The surface this nanobody covers is a short strand flanked by helices and loops, where hydrophobic side chains lie among several glutamates. It belongs to the Miro domain of mitochondrial Rho GTPase 1 from Caenorhabditis elegans. All structures and outcomes here are model predictions, not experimental results.

Target sequence: DDETLADVRIVLIGDEGCGKTSLVMSLLEDEWVDAVPRRLDRVLIPADVTPENVTTSIVDLSIKEEDENWIVSEIRQANVICVVYSVTDESTVDGIQTKWLPLIRQSFGEYHETPVILVGNKSDGTANNTDKILPIMEANTEVETCVECSARTMKNVSEIFYYAQKAV

Starting nanobody: QVQLVESGGGLVQPGGSLRLSCAASGFTFNIYMMNWVRQPPGKGLEWVSGITRGQRHDTYADSVEGRFTIIRDNDKKMVYLQMTSLKTEDTAVYYCAREQLGFKMGSLDGLEVEGQGTQVTVSS

Folding the sequences together gives this model.
Amino acid sequence: DDETLADVRIVLIGDEGCGKTSLVMSLLEDEWVDAVPRRLDRVLIPADVTPENVTTSIVDLSIKEEDENWIVSEIRQANVICVVYSVTDESTVDGIQTKWLPLIRQSFGEYHETPVILVGNKSDGTANNTDKILPIMEANTEVETCVECSARTMKNVSEIFYYAQKAV
Amino acid sequence: QVQLVESGGGLVQPGGSLRLSCAASGFTFNIYMMNWVRQPPGKGLEWVSGITRGQRHDTYADSVEGRFTIIRDNDKKMVYLQMTSLKTEDTAVYYCAREQLGFKMGSLDGLEVEGQGTQVTVSS
Repeated sequence: DDETLADVRIVLIGDEGCGKTSLVMSLLEDEWVDAVPRRLDRVLIPADVTPENVTTSIVDLSIKEEDENWIVSEIRQANVICVVYSVTDESTVDGIQTKWLPLIRQSFGEYHETPVILVGNKSDGTANNTDKILPIMEANTEVETCVECSARTMKNVSEIFYYAQKAV
Repeated sequence: QVQLVESGGGLVQPGGSLRLSCAASGFTFNIYMMNWVRQPPGKGLEWVSGITRGQRHDTYADSVEGRFTIIRDNDKKMVYLQMTSLKTEDTAVYYCAREQLGFKMGSLDGLEVEGQGTQVTVSS
């Protein structure tokens, strides 16, 4: 089973339309791929294509299509949780504190030490949501860092692997 | 306003050790990645090491990995660079730098160098 083979387990969550699936596909392919699975249950990445030479599993969770118990189970088993937002859509930034961080906390109960990485997708280079991200990071110490990336231009997409692998 | 004050440099023989310190003020220290960069004589800045807000992710340039250790103390707003097995190639002015949010650690474009730096000279 994919779960039993991976050394590092990454969970992606975030609003639909913020580009989670495209980010994963950009990590897997260096060519344009327009046939993306509707739901990426789990992607196993062989160790030899990762920076630290460790087998990595990525799960893109979609609350609409998943059993809530399964979602909680995946969150609890993750080595790192990536909350993906779109730098061009402020409602997805607001969702970090109103939807996704509460879900993560509820999944762990009172205490958890699993790091959370904020991943700002659809970056056009210099634009960002710094004014909104700073207070989020101040209030939520489980958020380890924030990286802005672009699946379309391949900007900073590989940083997801790096932070995930270092978190173990 | 952002202030970063480096100290702890000096003259040391090859194989020696030094510990650099950086005192930070004027910003919310504990949310930013912090880095050490250096400027060798006659060369531009090069990234040395970085550490995320807590202590979970510390990274190093290939040339210093295994010899240098970055440490941060969020309560005291301090960053340290413990250097061992120093080589003449490590001679440089060392700066600590804050990484802008959204940039990957060690990206020179995202680094904010504010201090005077501290000179490290490794020489027989």

Numbering is sequential along each chain, with no antibody scheme. Each variant is compared with the baseline, the best design so far. Changed residues are always the binder's, and the residues they touch are the target's.

## Variant 1: Arg53His

Arg53 hydrogen-bonds to the backbone of Met137, Asn140 and Val143, and rests against Met137 and Glu144. If Arg53His were made, would binding suffer?

Yes, predicted binding suffers badly. The nanobody has no reliable placement, perhaps because a short, rigid histidine cannot reach those backbone oxygens.

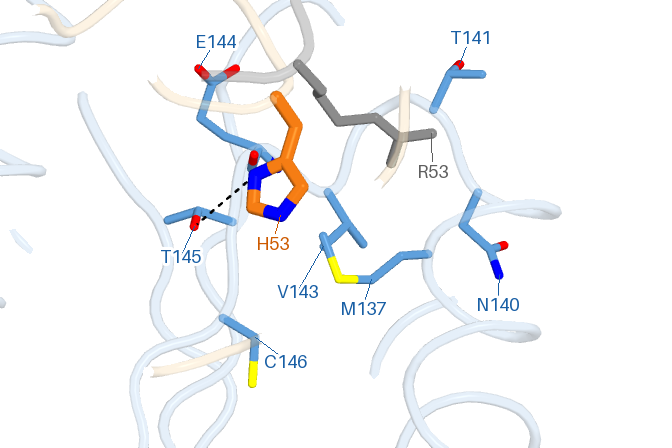
Arg53His near Met137, Asn140 and Val143, with the old side chain gray, the new one orange and target residues blue. Each close-up shows one of several predicted models, with close polar atoms joined by dashes; the text goes by what most predictions agree on, which may be fewer bonds.

## Variant 2: Tyr32Val/Thr59Trp/Met105Ile

Tyr32 lies against Leu134, Thr59 hydrogen-bonds to Tyr162, and Met105 grazes Tyr163. Are these three changes likely to hurt the interaction?

Yes, they are predicted to hurt it greatly. No dependable complex emerges. Tryptophan may crowd Tyr162, but no single change can be blamed.

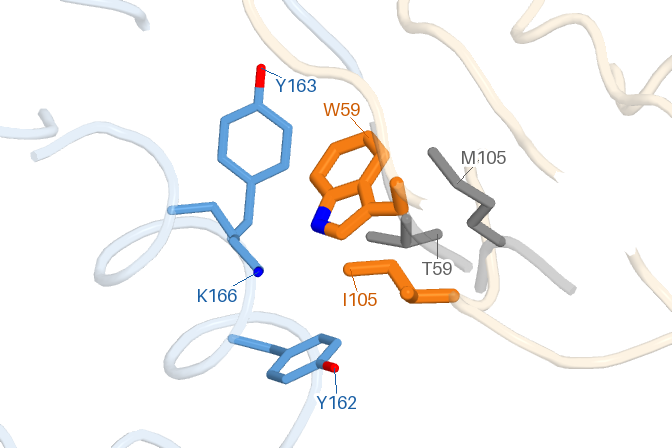
Thr59Trp and Met105Ile beside target Tyr162, Tyr163 and Lys166.

## Variant 3: Arg53Gln/Thr59Val/Gly102Leu

Arg53 holds three backbone groups, Thr59 bonds to Tyr162, and Gly102 pairs backbone to backbone with Cys146 and Glu148. Does this variant lose affinity?

No, computed affinity is roughly preserved, and the baseline stays. Gln53 bonds to Thr145, Val59 still touches Tyr162, and Leu102 keeps the Glu148 bond. New backbone bonds from binder Gly54 and Gln55 to Glu144 may offset the losses.

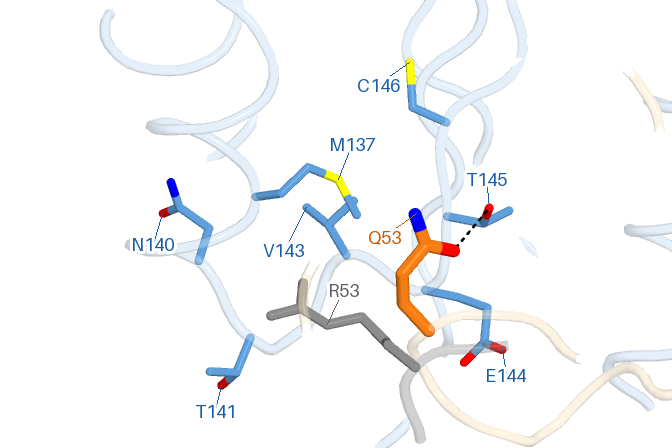
Arg53Gln among target Met137, Glu144 and Thr145.

## Variant 4: Arg56Ser

Arg56 forms a salt bridge with Glu144, touches Pro115 and bonds to the Glu113 backbone. What is the expected effect of Arg56Ser?

It is expected to diminish binding. The nanobody's position becomes uncertain, plausibly because serine has neither the charge nor the reach for those contacts.

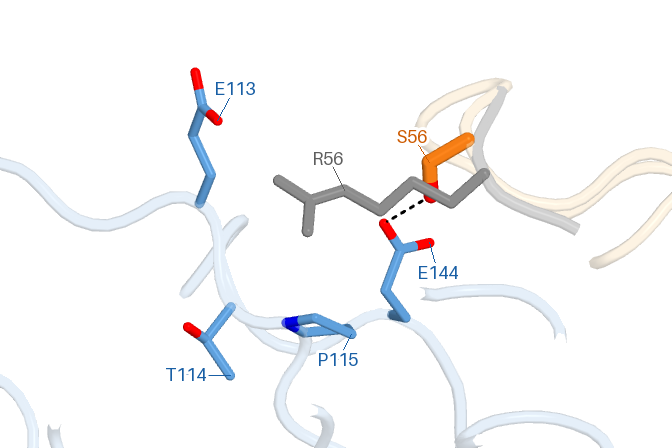
Arg56Ser near target Glu113, Pro115 and Glu144.

## Variant 5: Thr52Lys

Thr52 hydrogen-bonds to Glu144. Suppose you introduce Thr52Lys: what happens to binding?

Modelled binding stays about level, and the change is not kept. Lys52 forms a salt bridge with Glu144, but the nanobody shifts and its Arg53 and Arg56 lose packing against that glutamate, so the effects may cancel.

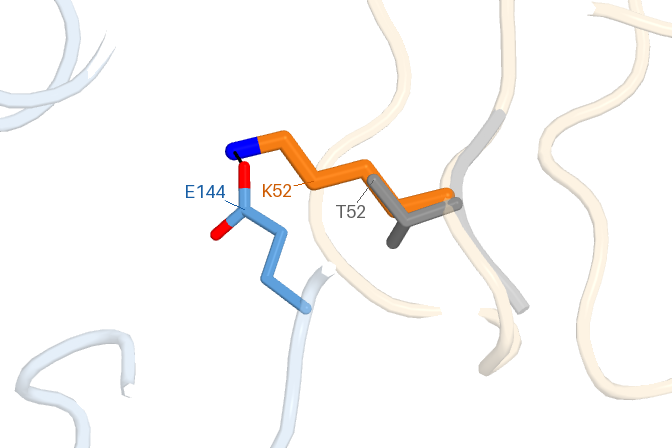
Thr52Lys at target Glu144, with the old binder laid onto the new pose.

## Variant 6: His57Arg

His57 hydrogen-bonds to Glu144 and the backbone of Tyr163 and Ala167, and also touches Lys166. With arginine here, would the nanobody lose grip?

Yes, its predicted grip loosens. No trustworthy arrangement is found, and the long, charged side chain may fit poorly against this helix.

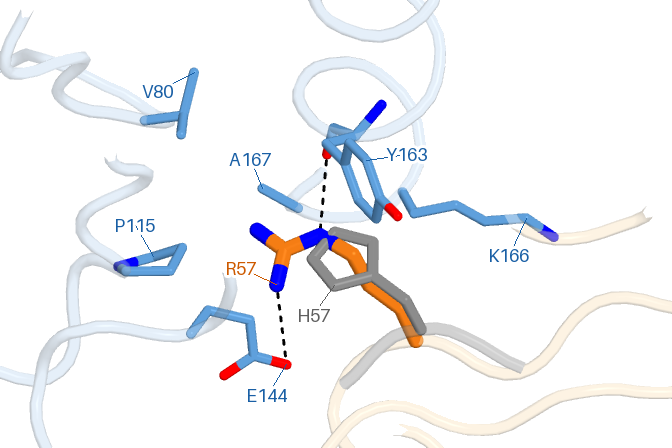
His57Arg amid target Glu144, Tyr163, Lys166 and Ala167.

## Variant 7: Gly102His

Gly102 lies along the target strand, bonded to Cys146 and Glu148. If Gly102His were made, would binding suffer?

Yes, binding is predicted to suffer, with no convincing placement. Histidine may disturb the backbone pairing, though size alone is an incomplete explanation, since variant 3 accommodates leucine alongside other changes.

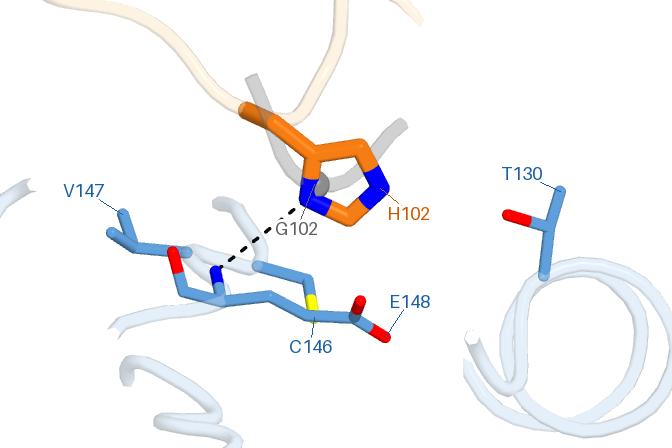
Gly102His along target Cys146, Val147 and Glu148.

## Variant 8: His57Ile

His57, as before, bonds to Glu144 and the backbone of Tyr163 and Ala167. Is His57Ile likely to hurt the interaction?

No, it is predicted to help greatly, and this becomes the baseline. Ile57 gives up those hydrogen bonds and nestles against Tyr163 and Ala167, while binder Gln55, Thr59 and Met105 gain contacts. Taken with the arginine result, this suggests that the patch prefers a compact hydrophobic group. Hydrogen bonds do not always repay the cost of removing water from polar atoms.

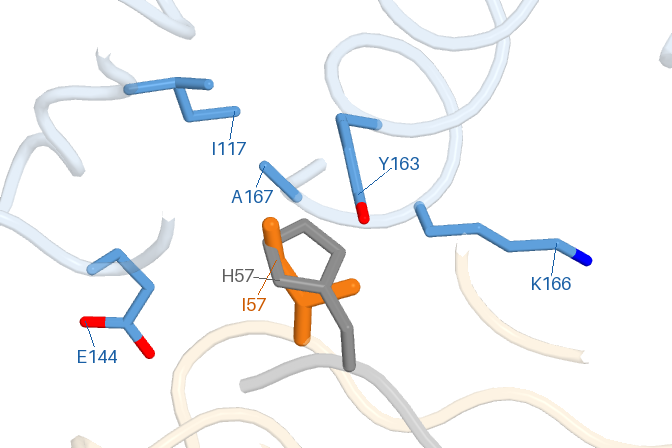
His57Ile beside target Glu144, Tyr163 and Ala167.

## Variant 9: Ile31Val/Arg53Tyr/Phe103Leu

Ile31 covers Leu134, Met137 and Glu138, Arg53 bonds to the Met137 and Val143 backbone, and Phe103 skims Cys146, Val147 and Tyr163. Does changing all three cost affinity?

Yes, much of the computed affinity is lost. Val31 keeps its partners and the Leu103 backbone bonds to Asn156, but Tyr53 merely brushes Glu144. Losing arginine's bonds without a substitute is a plausible cause, though it is not isolated.

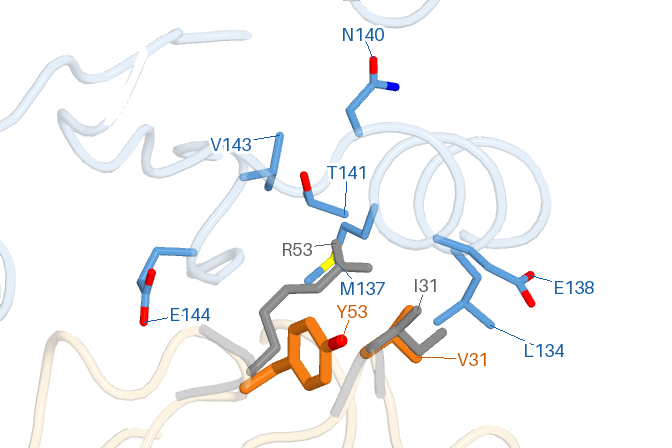
Ile31Val and Arg53Tyr near target Leu134, Met137 and Glu144.

## Variant 10: Thr59Val

In this baseline, Thr59 leans on Tyr162 and Lys166. What effect should we expect from the similarly sized valine?

Weaker binding is expected. Val59 retains only Tyr162, and binder Ile31 loses Leu134 and Met137. The nanobody may settle differently, though the contacts do not explain why variant 3 tolerates the same change.

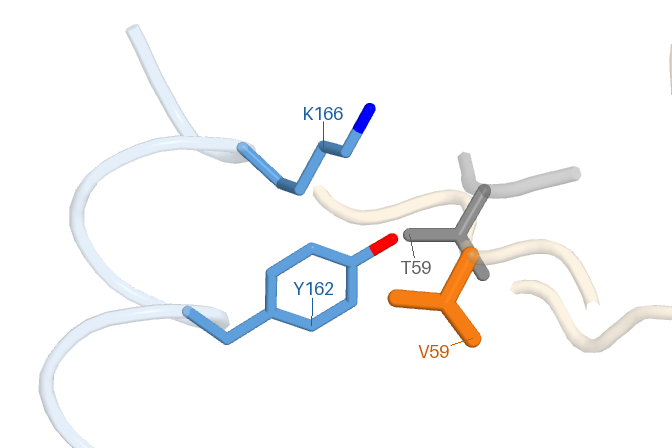
Thr59Val beside target Tyr162 and Lys166.

## Variant 11: Lys104Met

Lys104 rests against Asn156 and Glu159. If you introduce Lys104Met, what happens to binding?

Predicted binding increases, and Met104 joins Ile57 in the baseline. Methionine keeps both partners and adds Val147, Ile160 and Tyr163. The lysine has no salt bridge to lose, and an uncharged, flexible chain probably suits these hydrophobic neighbors better.

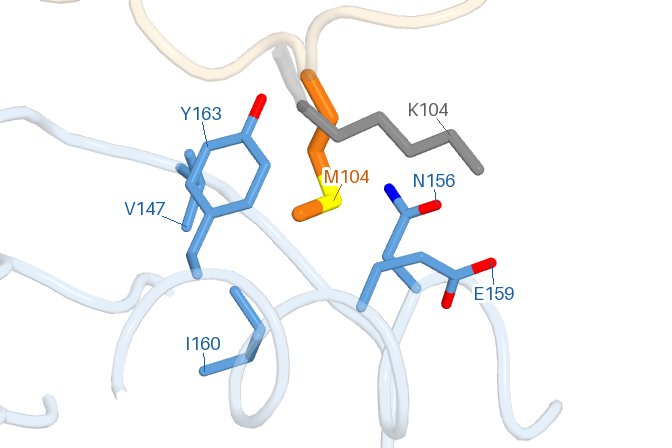
Lys104Met among target Val147, Glu159, Ile160 and Tyr163.

## Variant 12: Ile31Val/Met33Asp/Leu101Ile

Ile31 covers Leu134, Met137 and Glu138, Met33 hardly reaches Thr145 and Tyr163, and Leu101 touches Leu134. Would this variant lose grip?

No, its modelled grip tightens, and all three changes enter the baseline. Val31 keeps the same partners, Asp33 hydrogen-bonds to Thr145, and Ile101 meets Ile133, Leu134 and Cys146. The new bond, the broader packing or both could be responsible.

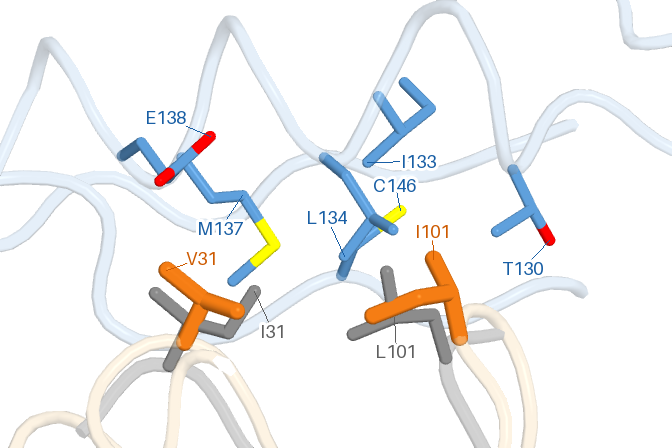
Leu101Ile and Ile31Val near target Ile133, Leu134 and Met137.

## Variant 13: Thr52Lys

Thr52 now touches Thr145 as well as bonding to Glu144. If Thr52Lys were made on this baseline, would binding suffer?

Yes, computed binding suffers. Lys52 reaches Tyr163 and bonds to it, but binder Arg56 loses its Glu144 salt bridge and its hold on Ala167. In both settings lysine seems to disturb neighboring contacts, here at greater cost.

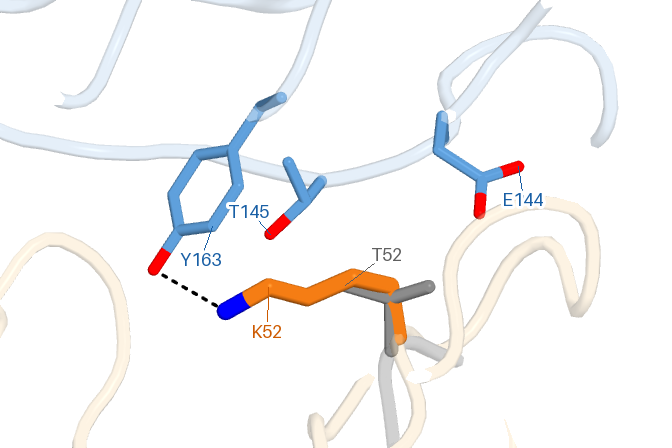
Thr52Lys among target Glu144, Thr145 and Tyr163.

## Variant 14: Thr52Asn/Arg56Val/Ile101Tyr

Thr52 bonds to Glu144, Arg56 links Glu113, Pro115, Glu144 and Ala167, and Ile101 touches Ile133, Leu134 and Cys146. Is this combination likely to hurt?

Yes, the predicted harm is large. Asn52 still bonds to Glu144 and Tyr101 adds bonds to the Asn129 and Thr130 backbone, but Val56 only touches Glu144. Removing Arg56 is a likely contributor, given variant 4.

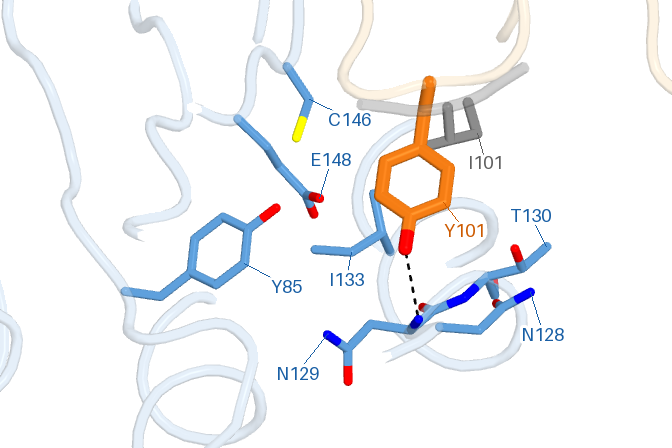
Ile101Tyr near target Asn129, Thr130, Ile133 and Cys146.

## Variant 15: Val31Ile/Gln55Ser/Ile101Leu

Val31 and Ile101 share the patch around Leu134, while the Gln55 backbone bonds to Glu144. Does this variant lose affinity?

No, predicted affinity is about the same, and the baseline stands. Ile31 loses Leu134, Ser55 keeps the backbone bond, and Leu101 trades Cys146 for Met137. Undoing two changes from variant 12 makes little difference, which points to Asp33 for that gain, although Gln55Ser clouds the comparison.

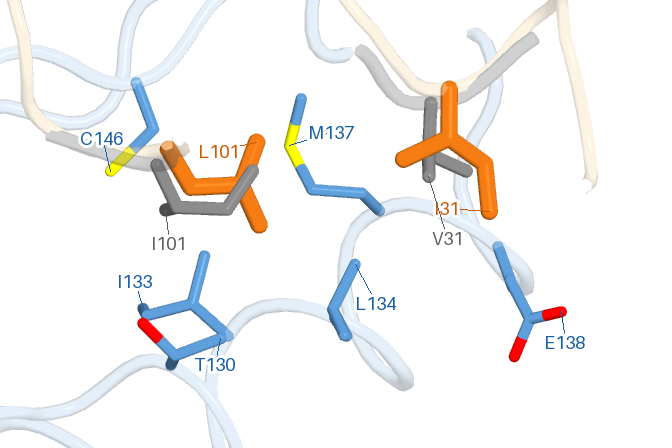
Ile101Leu and Val31Ile near target Ile133, Leu134 and Met137.

## What the target wants

The best design carries Ile31Val/Met33Asp/His57Ile/Leu101Ile/Lys104Met. It is predicted to bind far better than the start, with a confidently modelled interface.

Final sequence: QVQLVESGGGLVQPGGSLRLSCAASGFTFNVYDMNWVRQPPGKGLEWVSGITRGQRIDTYADSVEGRFTIIRDNDKKMVYLQMTSLKTEDTAVYYCAREQIGFMMGSLDGLEVEGQGTQVTVSS

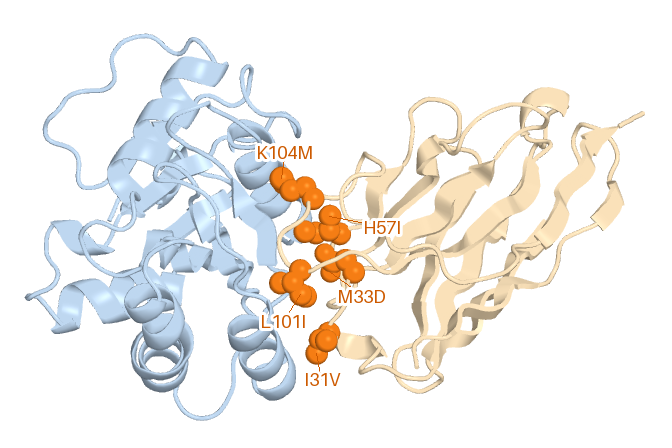
The whole complex, with the target pale blue, the binder pale orange and side chains that differ from the start as orange spheres.

The predictions favor hydrophobic side chains around target Tyr163: isoleucine at binder position 57 above all, and methionine at 104. Near target Leu134, medium aliphatic residues at binder positions 31 and 101 seem largely interchangeable.

Around target Glu144 and Thr145, they favor polar partners: threonine at 52, arginine at 56 and probably aspartate at 33. Binder Arg53 and Gly102 hold the target's backbone, although one combination replaces both at no evident cost.

The changes to avoid, by these predictions, are rings at binder position 53, short side chains at 56, arginine at 57, histidine at 102, lysine at 52 and a lone change to valine at 59.